The starting design is an antibody Fv, modelled against an archaeal Pcc1-like subunit of the KEOPS complex.

Target sequence: MAVETTIELDYGSEEEAIAVMEAIEPDNAPYAEAERSGSRLIIRARSSTAGQMLHTMEDLLACVKVAEDAFRATR

Starting design: VH: QVQLVESGGGVAQPGRSLRLSCAASGFTFMYSAMHWVRQAPGKGLEWVAGIRQVGDDIYYTDSVKGRFTISRDNSRSTLYLDINSLRAEDTAVYYCARLPKIDYSHALGLWGLGTLVTVSS VL: DIQVTQSPSSLSAFVGDRVTITCRASQGDDDFFNWYQQKPGRAPKLLISSGSYLQRGVPSRFTASGSGTHFTLTISSLQPEDFATYYCQQLYLSYRLAFGGGTKVDIK

The predicted pose of the binder on its target:
Amino acid sequence: MAVETTIELDYGSEEEAIAVMEAIEPDNAPYAEAERSGSRLIIRARSSTAGQMLHTMEDLLACVKVAEDAFRATR
Amino acid sequence: QVQLVESGGGVAQPGRSLRLSCAASGFTFMYSAMHWVRQAPGKGLEWVAGIRQVGDDIYYTDSVKGRFTISRDNSRSTLYLDINSLRAEDTAVYYCARLPKIDYSHALGLWGLGTLVTVSS
Amino acid sequence: DIQVTQSPSSLSAFVGDRVTITCRASQGDDDFFNWYQQKPGRAPKLLISSGSYLQRGVPSRFTASGSGTHFTLTISSLQPEDFATYYCQQLYLSYRLAFGGGTKVDIK
């Protein structure tokens, strides 16, 4: 079985999208890929099961939250 | 270079407390989930605790729950383990280890060199 | 906490032998298995992450397979530098990890 998830994040500026991409860009590309176009990020992840995807999405959301908070603190 | 350096180990009596620290460098610490793993002399690896990037999702192995506290200071790129009510069975080398930012496998790709905690009377 | 059963606990083999190490979890839902090598006095080193993804610098004689609750690490042609203890590690439930008991590999 294969599970795929695509997440699109649309920010108010290119600068925020760059900061968030840095936080979520995988250390190991075989499991997920991220692309930025201007202020928009597209993340594509693959896993064998829904439970594996849940683990990955939990990590992703934690990284996104931290990156957004850090960016907003710097303006 | 990317590294993790543990400190704070030493000899302690049962019932006492120690704070272990893990200093991170060469990567953006706040984007990594972190773990502590220990190894008693001559024994296997035992996972102790884990903490997510924000610091409010925390998990412990059953044998240390209620006695150990994992925490992190993202502004100082430092992970902590507060070890309270020490027991003889807590004697081990303690490693900090990093989880990749996005990884469905949750493999521990970066490890420190470890710090030894010895609990003896 | 869950138990991960790793076998054998130790083995001895000649250089060039094919070596197989097995891990079995007590639960087989949506979990991941990773493999580590540890030499005496050193921190563990990640060899293979789940999905049989060999880490940078790890020789291709190391392979992993399995699914559900049954996972194996194979060394196709044992080399002198492969003397070490090997561990599997399972992820279960929200960042909880469990290691197998380890397999000490000695060269005959």

Numbering runs sequentially along each chain. Binder residues are marked HC (heavy chain) or LC (light chain), and unmarked residues are the target's. All structures and effects on binding here are computational judgments of a predicted interface, not measurements.

The antibody sits across two target helices and a neighboring loop. HC Met30 and HC Tyr31 rest near the target's Val66, while HC Arg52 forms a salt bridge with Glu58. The third heavy-chain loop runs along the target from Glu22 to Tyr31, placing HC Ile102 against Ile24, Pro26 and Leu60. The light chain meets the target around Tyr31 and from Thr49 to Asp59.

How does the starting design respond to HC Met30Leu with LC Tyr53Ile in the first trial?

Prediction: The pair is disfavored by the calculation. HC Leu30 keeps the target's Val66 but no longer reaches Ala70, and LC Ile53 keeps the target's Tyr31 but loses Pro30. Both replacements stay hydrophobic, so their shorter reach may be the cost.

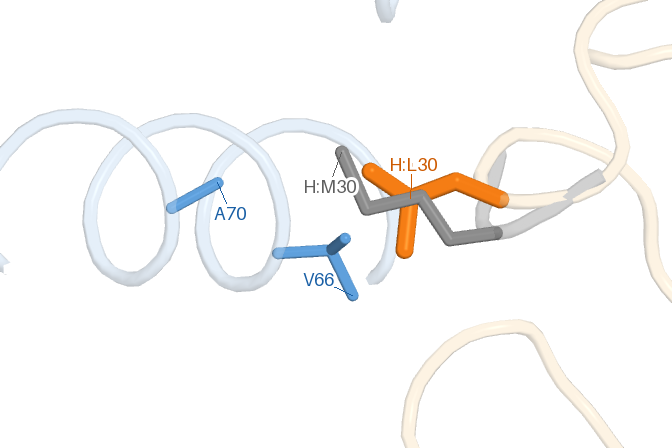
HC Met30Leu beside Val66 and Ala70, with the old side chain gray, the new one orange and target residues blue. Throughout, dashed lines are the polar contacts of just the one model drawn; the description keeps to bonds found in a majority of the models.

What happens with HC Lys101Pro and HC Tyr104Ile?

Prediction: The calculation disfavors them. HC Lys101 donates hydrogen bonds to the target backbone at Glu22 and Glu25, whereas proline, which has no donor, only packs against Ile24 and Cys63. HC Ile104 keeps the target's Tyr31 and trades Gln52 for Thr56. The new packing apparently does not repay the losses.

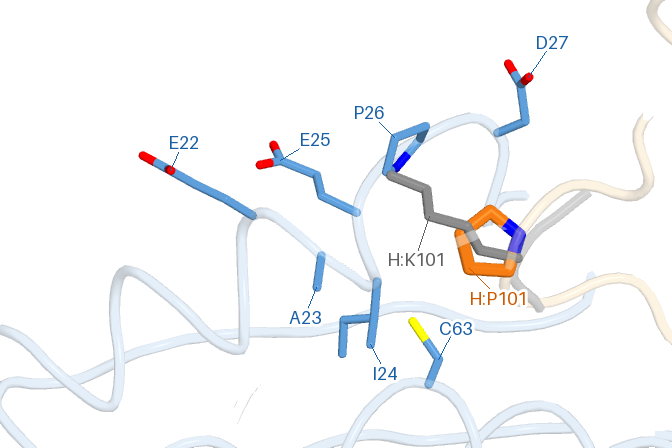
HC Lys101Pro near the target's Glu22, Ile24, Glu25 and Cys63.

How do LC Ser49Phe and LC Leu91Val fare?

Prediction: The calculation is essentially indifferent, and the starting design stays. Without a hydroxyl, LC Phe49 loses the hydrogen bond to the target's Tyr31, but LC Ser50 gains one, perhaps compensating. LC Val91 lies against His55, as leucine does.

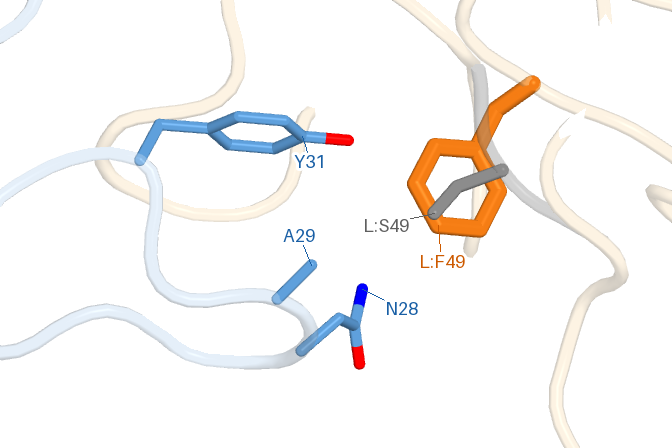
LC Ser49Phe near the target's Ala29 and Tyr31.

What comes of pairing HC Tyr31Val with LC Tyr53Ile?

Prediction: This trial is disfavored, and the binder cannot be placed reliably. HC Tyr31 normally covers the target's Ala23, Val66 and Ala67, a span valine would struggle to fill. Since the first trial keeps a pose with LC Tyr53Ile, suspicion falls mainly on the heavy-chain replacement.

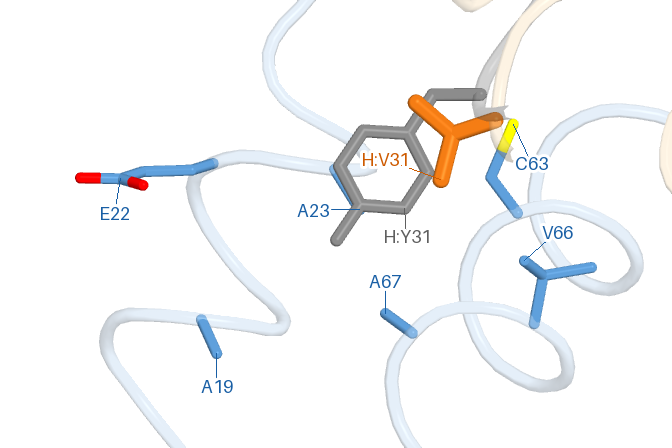
HC Tyr31Val with the target's Ala23, Val66 and Ala67.

And if HC Lys101Arg comes with LC Tyr53Lys?

Prediction: They are neither favored nor disfavored, so neither is kept. HC Arg101 still hydrogen-bonds to the target backbone, now at Glu22 and Ala23, and adds a salt bridge with Asp27. LC Lys53 only grazes the target's Tyr31, where tyrosine packs on both it and Pro30. A gain and a loss may be cancelling.

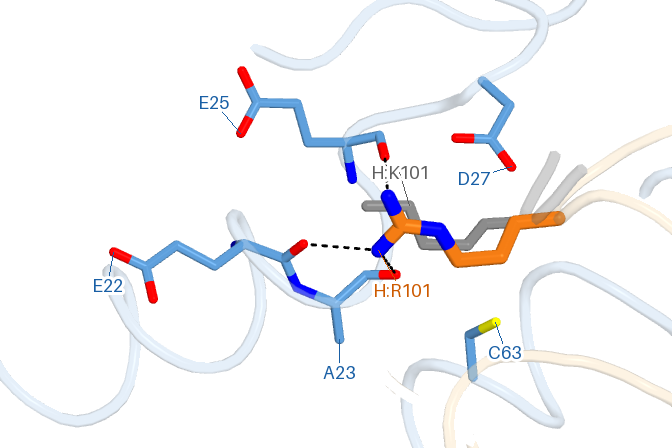
HC Lys101Arg with the target's Glu22, Ala23 and Asp27.

What is the effect of HC Lys101Asp with LC Leu91Asn?

Prediction: The calculation strongly disfavors this pair and finds no dependable pose. Aspartate would bring negative charge toward backbone oxygens and acidic side chains, while asparagine would remove a hydrophobic partner of the target's His55. Either could contribute.

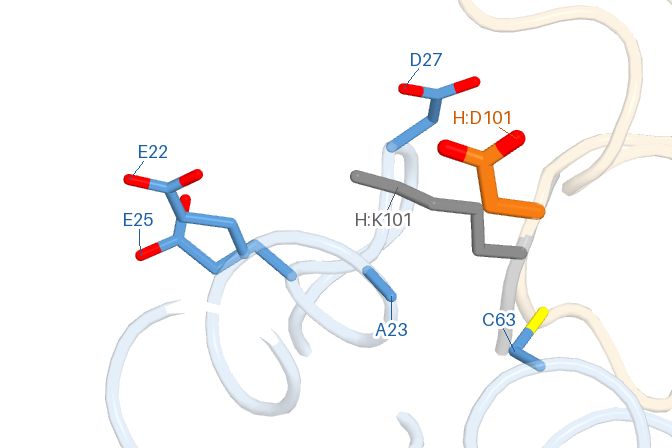
HC Lys101Asp near the target's Glu22, Glu25 and Asp27.

Where do HC Thr28Pro and HC Tyr31Arg lead?

Prediction: They are heavily disfavored, leaving the binder's position uncertain. HC Thr28 merely brushes the target's Glu22, so the likelier problem is a charged, flexible arginine on the nonpolar patch that HC Tyr31 covers.

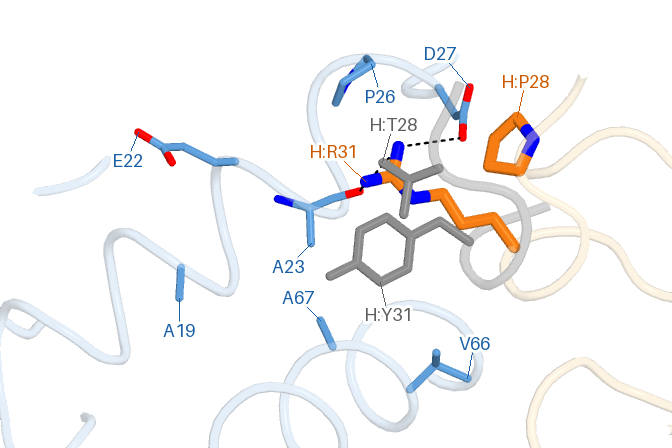
HC Tyr31Arg and HC Thr28Pro near the target's Glu22, Ala23 and Val66.

What about HC Thr28Asn with HC Tyr31Gly?

Prediction: These too are strongly disfavored, with no trustworthy pose. Glycine offers no side chain to the target's Ala23, Val66 and Ala67. Every replacement of HC Tyr31 has now coincided with an unsettled complex, suggesting that the ring is an anchor, though it is never changed alone.

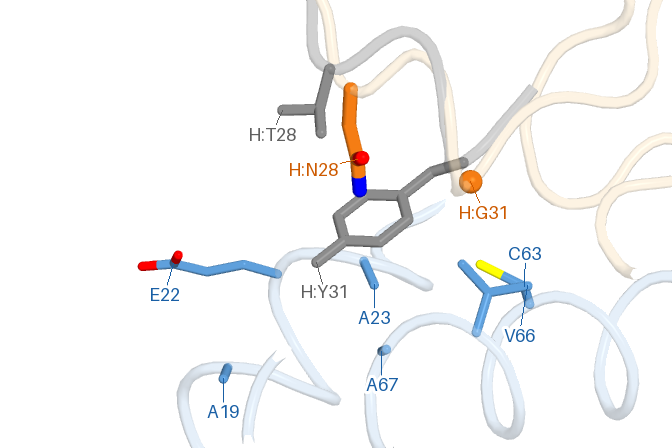
HC Tyr31Gly and HC Thr28Asn near the target's Ala23, Val66 and Ala67.

How does the design take LC Leu91Ile and LC Tyr92Thr?

Prediction: The calculation favors them, and both enter the best design so far. LC Ile91 keeps the packing on the target's His55. LC Tyr92 has no lasting contact, but the threonine replacing it makes a backbone hydrogen bond with His55, and LC Leu93 now meets Gly51. The loop may sit more snugly against the helix.

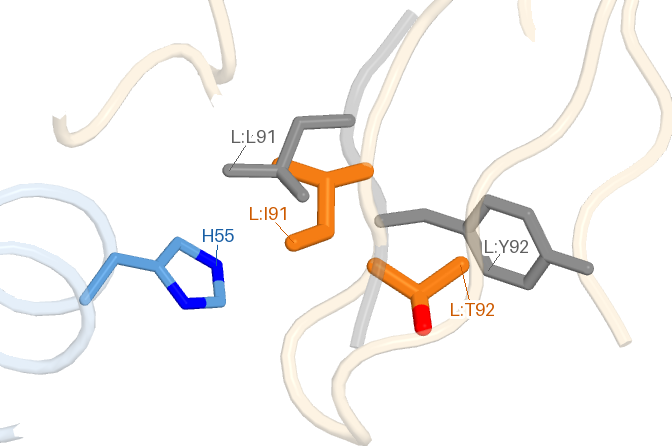
LC Leu91Ile and LC Tyr92Thr beside the target's His55.

On this new background, what do HC Arg52Ser and HC Tyr104Glu do?

Prediction: They are disfavored by a wide margin. HC Ser52, short and neutral, loses the salt bridge and packing with the target's Glu58. HC Glu104 still contacts the target's Tyr31 and Gln52. Removing a positive charge while adding a negative one probably suits this acidic surface poorly.

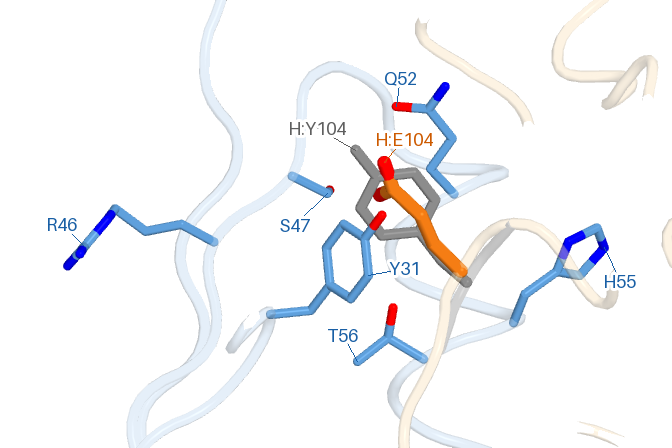
HC Tyr104Glu with the target's Tyr31 and Gln52.

What follows from LC Asp31Asn with LC Ile91Leu?

Prediction: The combination is disfavored. Locally little changes, as LC Asn31 still skims the target's Gln52 and LC Leu91 packs on His55. Farther off, HC Gln53 and HC Ile102 lose hydrogen bonds to Asp59, although HC Arg52 gains a salt bridge there. The local contacts do not explain the result.

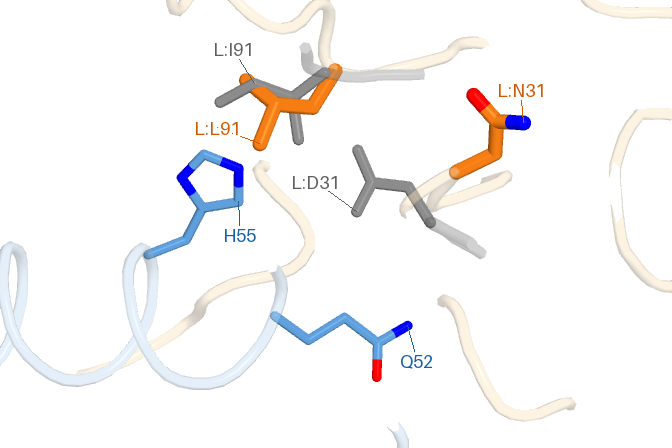
LC Ile91Leu and LC Asp31Asn near the target's Gln52 and His55.

How are HC Met30Phe and LC Leu93Met received?

Prediction: The calculation sharply disfavors them and cannot settle on a pose. A rigid ring may fit the target's Val66 and Ala70 less well than flexible methionine, but the replacement facing Gly51 could also be responsible.

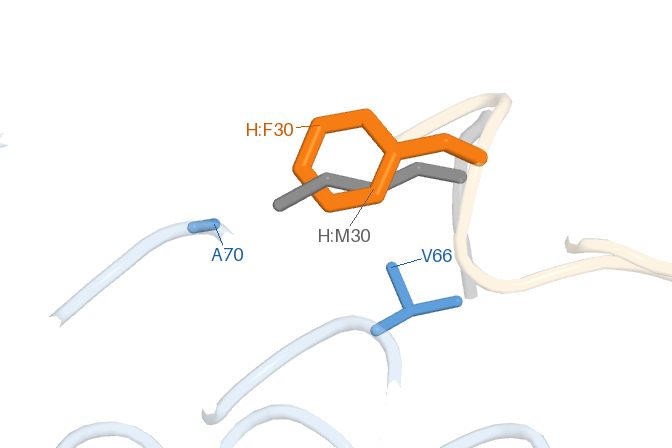
HC Met30Phe beside the target's Val66 and Ala70.

What results from HC Lys101Ile with LC Ser50Pro?

Prediction: This trial is disfavored, and the binder shifts on the target. HC Ile101 abandons lysine's hydrogen bonds along the target's Glu22 to Asp27 stretch and lies against His55 instead. LC Pro50 has a backbone hydrogen bond with the target's Tyr31 in place of serine's bond. The lysine may help hold the binder in register.

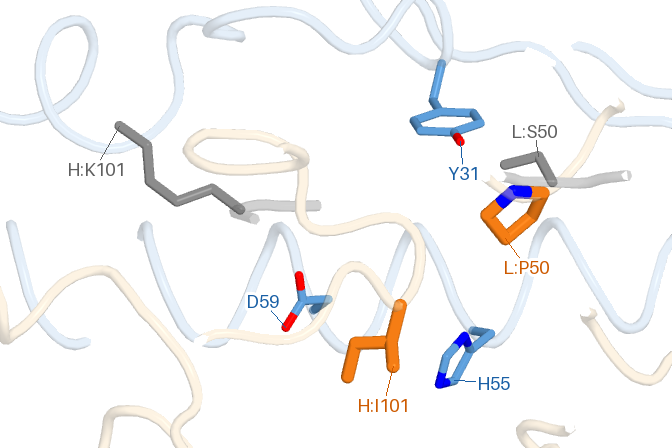
HC Lys101Ile and LC Ser50Pro with the target's Tyr31, His55 and Asp59, the old binder laid onto the new pose.

How does LC Asp31Asn do alongside LC Leu93Phe?

Prediction: The calculation disfavors the pair. LC Phe93 adds the target's Leu54 to the existing Gly51 contact, while LC Asn31 loses its faint touch on Gln52. These contacts offer little explanation, though both trials containing LC Asp31Asn are disfavored.

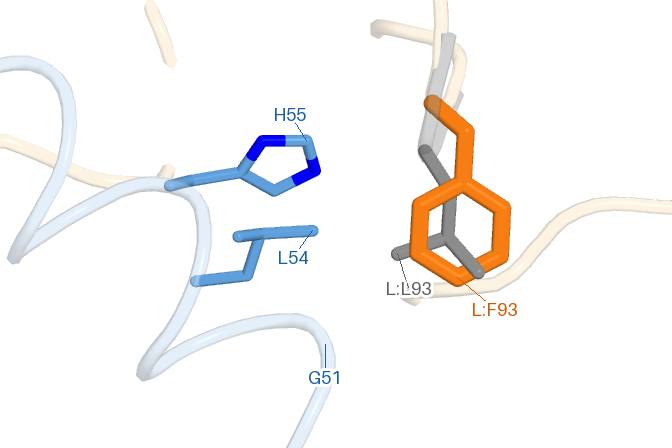
LC Leu93Phe near the target's Gly51 and Leu54.

What if HC Asp103Gly and HC Tyr104Ser are made together?

Prediction: Together they are disfavored. HC Gly103 gives up packing on the target's Tyr31, and HC Ser104 keeps that contact but loses Gln52. HC Lys101 also lets go of Asp27, so the smaller residues may leave the loop less well supported.

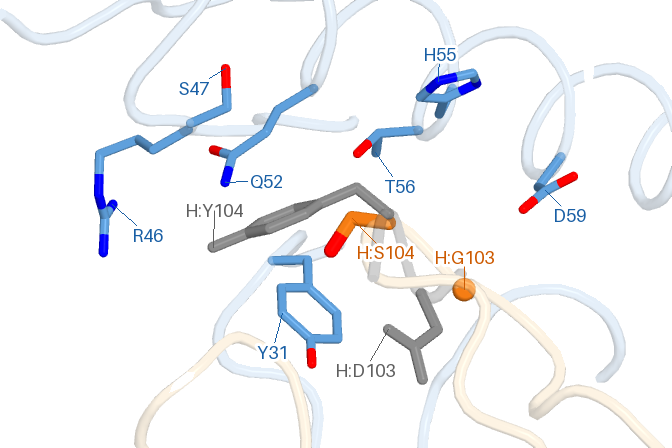
HC Tyr104Ser and HC Asp103Gly near the target's Tyr31, Gln52 and Asp59.

What is the outcome of HC Leu99Gly with LC Phe32Ile?

Prediction: Both are carried forward, as the calculation favors the pair. HC Gly99 loses a marginal contact with the target's Asp59, and LC Ile32 leaves Gln52 and just grazes His55. Elsewhere, HC Arg52 and the HC Asp103 backbone engage Asp59, and HC Tyr104 packs on His55. Some other contacts lapse, but the freed space may let neighbors settle better.

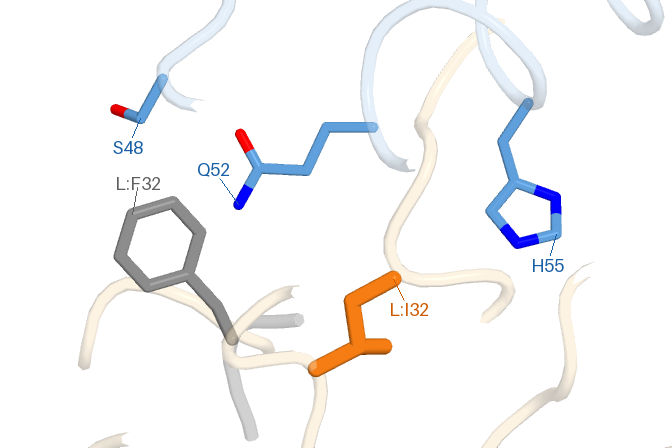
LC Phe32Ile near the target's Gln52 and His55.

From there, how do HC Gly99Leu and HC Pro100Gln fare?

Prediction: They are favored by the calculation, and both are kept. HC Gln100 packs on the target's Asp27 and Asn28, where proline has no stable contact by this stage, and the restored HC Leu99 lightly touches Asp27 and Asp59. HC Lys101 gains a backbone hydrogen bond with Asp27, while the preceding trial's new bonds to Asp59 disappear. Glutamine's length and polarity plausibly suit this target loop.

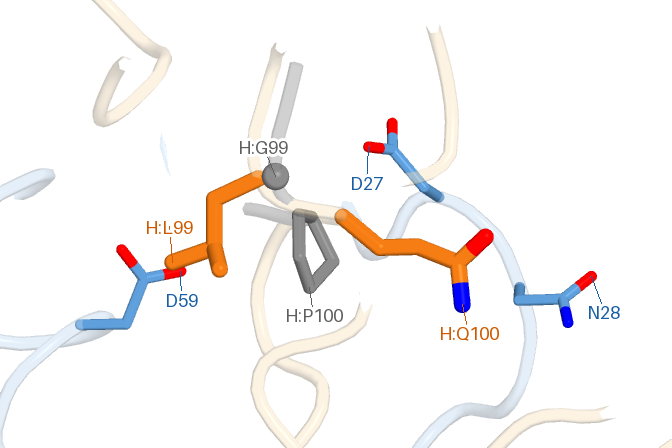
HC Pro100Gln and HC Gly99Leu with the target's Asp27, Asn28 and Asp59.

This design is the best overall, strongly favored over the start and with a confidently predicted interface. It carries HC Pro100Gln, LC Phe32Ile, LC Leu91Ile and LC Tyr92Thr.

Final design: VH: QVQLVESGGGVAQPGRSLRLSCAASGFTFMYSAMHWVRQAPGKGLEWVAGIRQVGDDIYYTDSVKGRFTISRDNSRSTLYLDINSLRAEDTAVYYCARLQKIDYSHALGLWGLGTLVTVSS VL: DIQVTQSPSSLSAFVGDRVTITCRASQGDDDIFNWYQQKPGRAPKLLISSGSYLQRGVPSRFTASGSGTHFTLTISSLQPEDFATYYCQQITLSYRLAFGGGTKVDIK

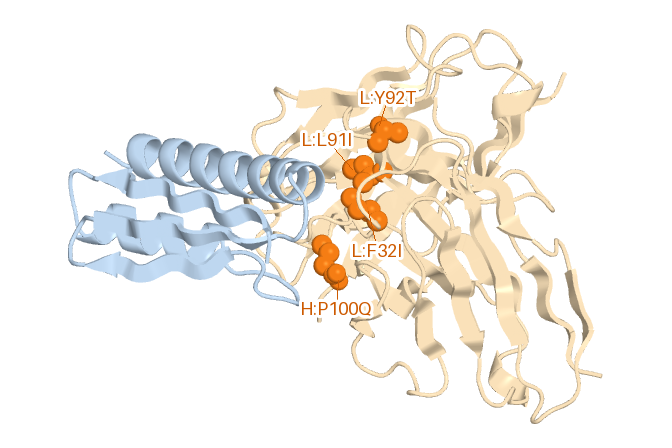
The whole final complex, with the target pale blue, the binder pale orange and side chains that differ from the start as orange spheres.

For this target, the predictions favor hydrophobic cover on the helices and positive charge near the acidic residues. That means tyrosine at HC 31 over Ala23, Val66 and Ala67, methionine at HC 30 reaching Ala70, and arginine at HC 52 facing Glu58. HC 101 suits a long, positive hydrogen-bond donor, lysine or perhaps arginine, aimed at the target backbone. Beside it, HC Ile102, never varied, packs on Ile24, Pro26 and Leu60, and HC Tyr104 spans the target's Tyr31 and Gln52.

The predictions also favor glutamine at HC 100 near Asp27, and LC Ile32, LC Ile91 and LC Thr92 on the His55 side, although each arrives as part of a pair. They count against designs that remove the HC Tyr31 ring, strip the positive charge from HC 52 or HC 101, put an acid at HC 101 or HC 104, or shrink HC 103 and HC 104 together.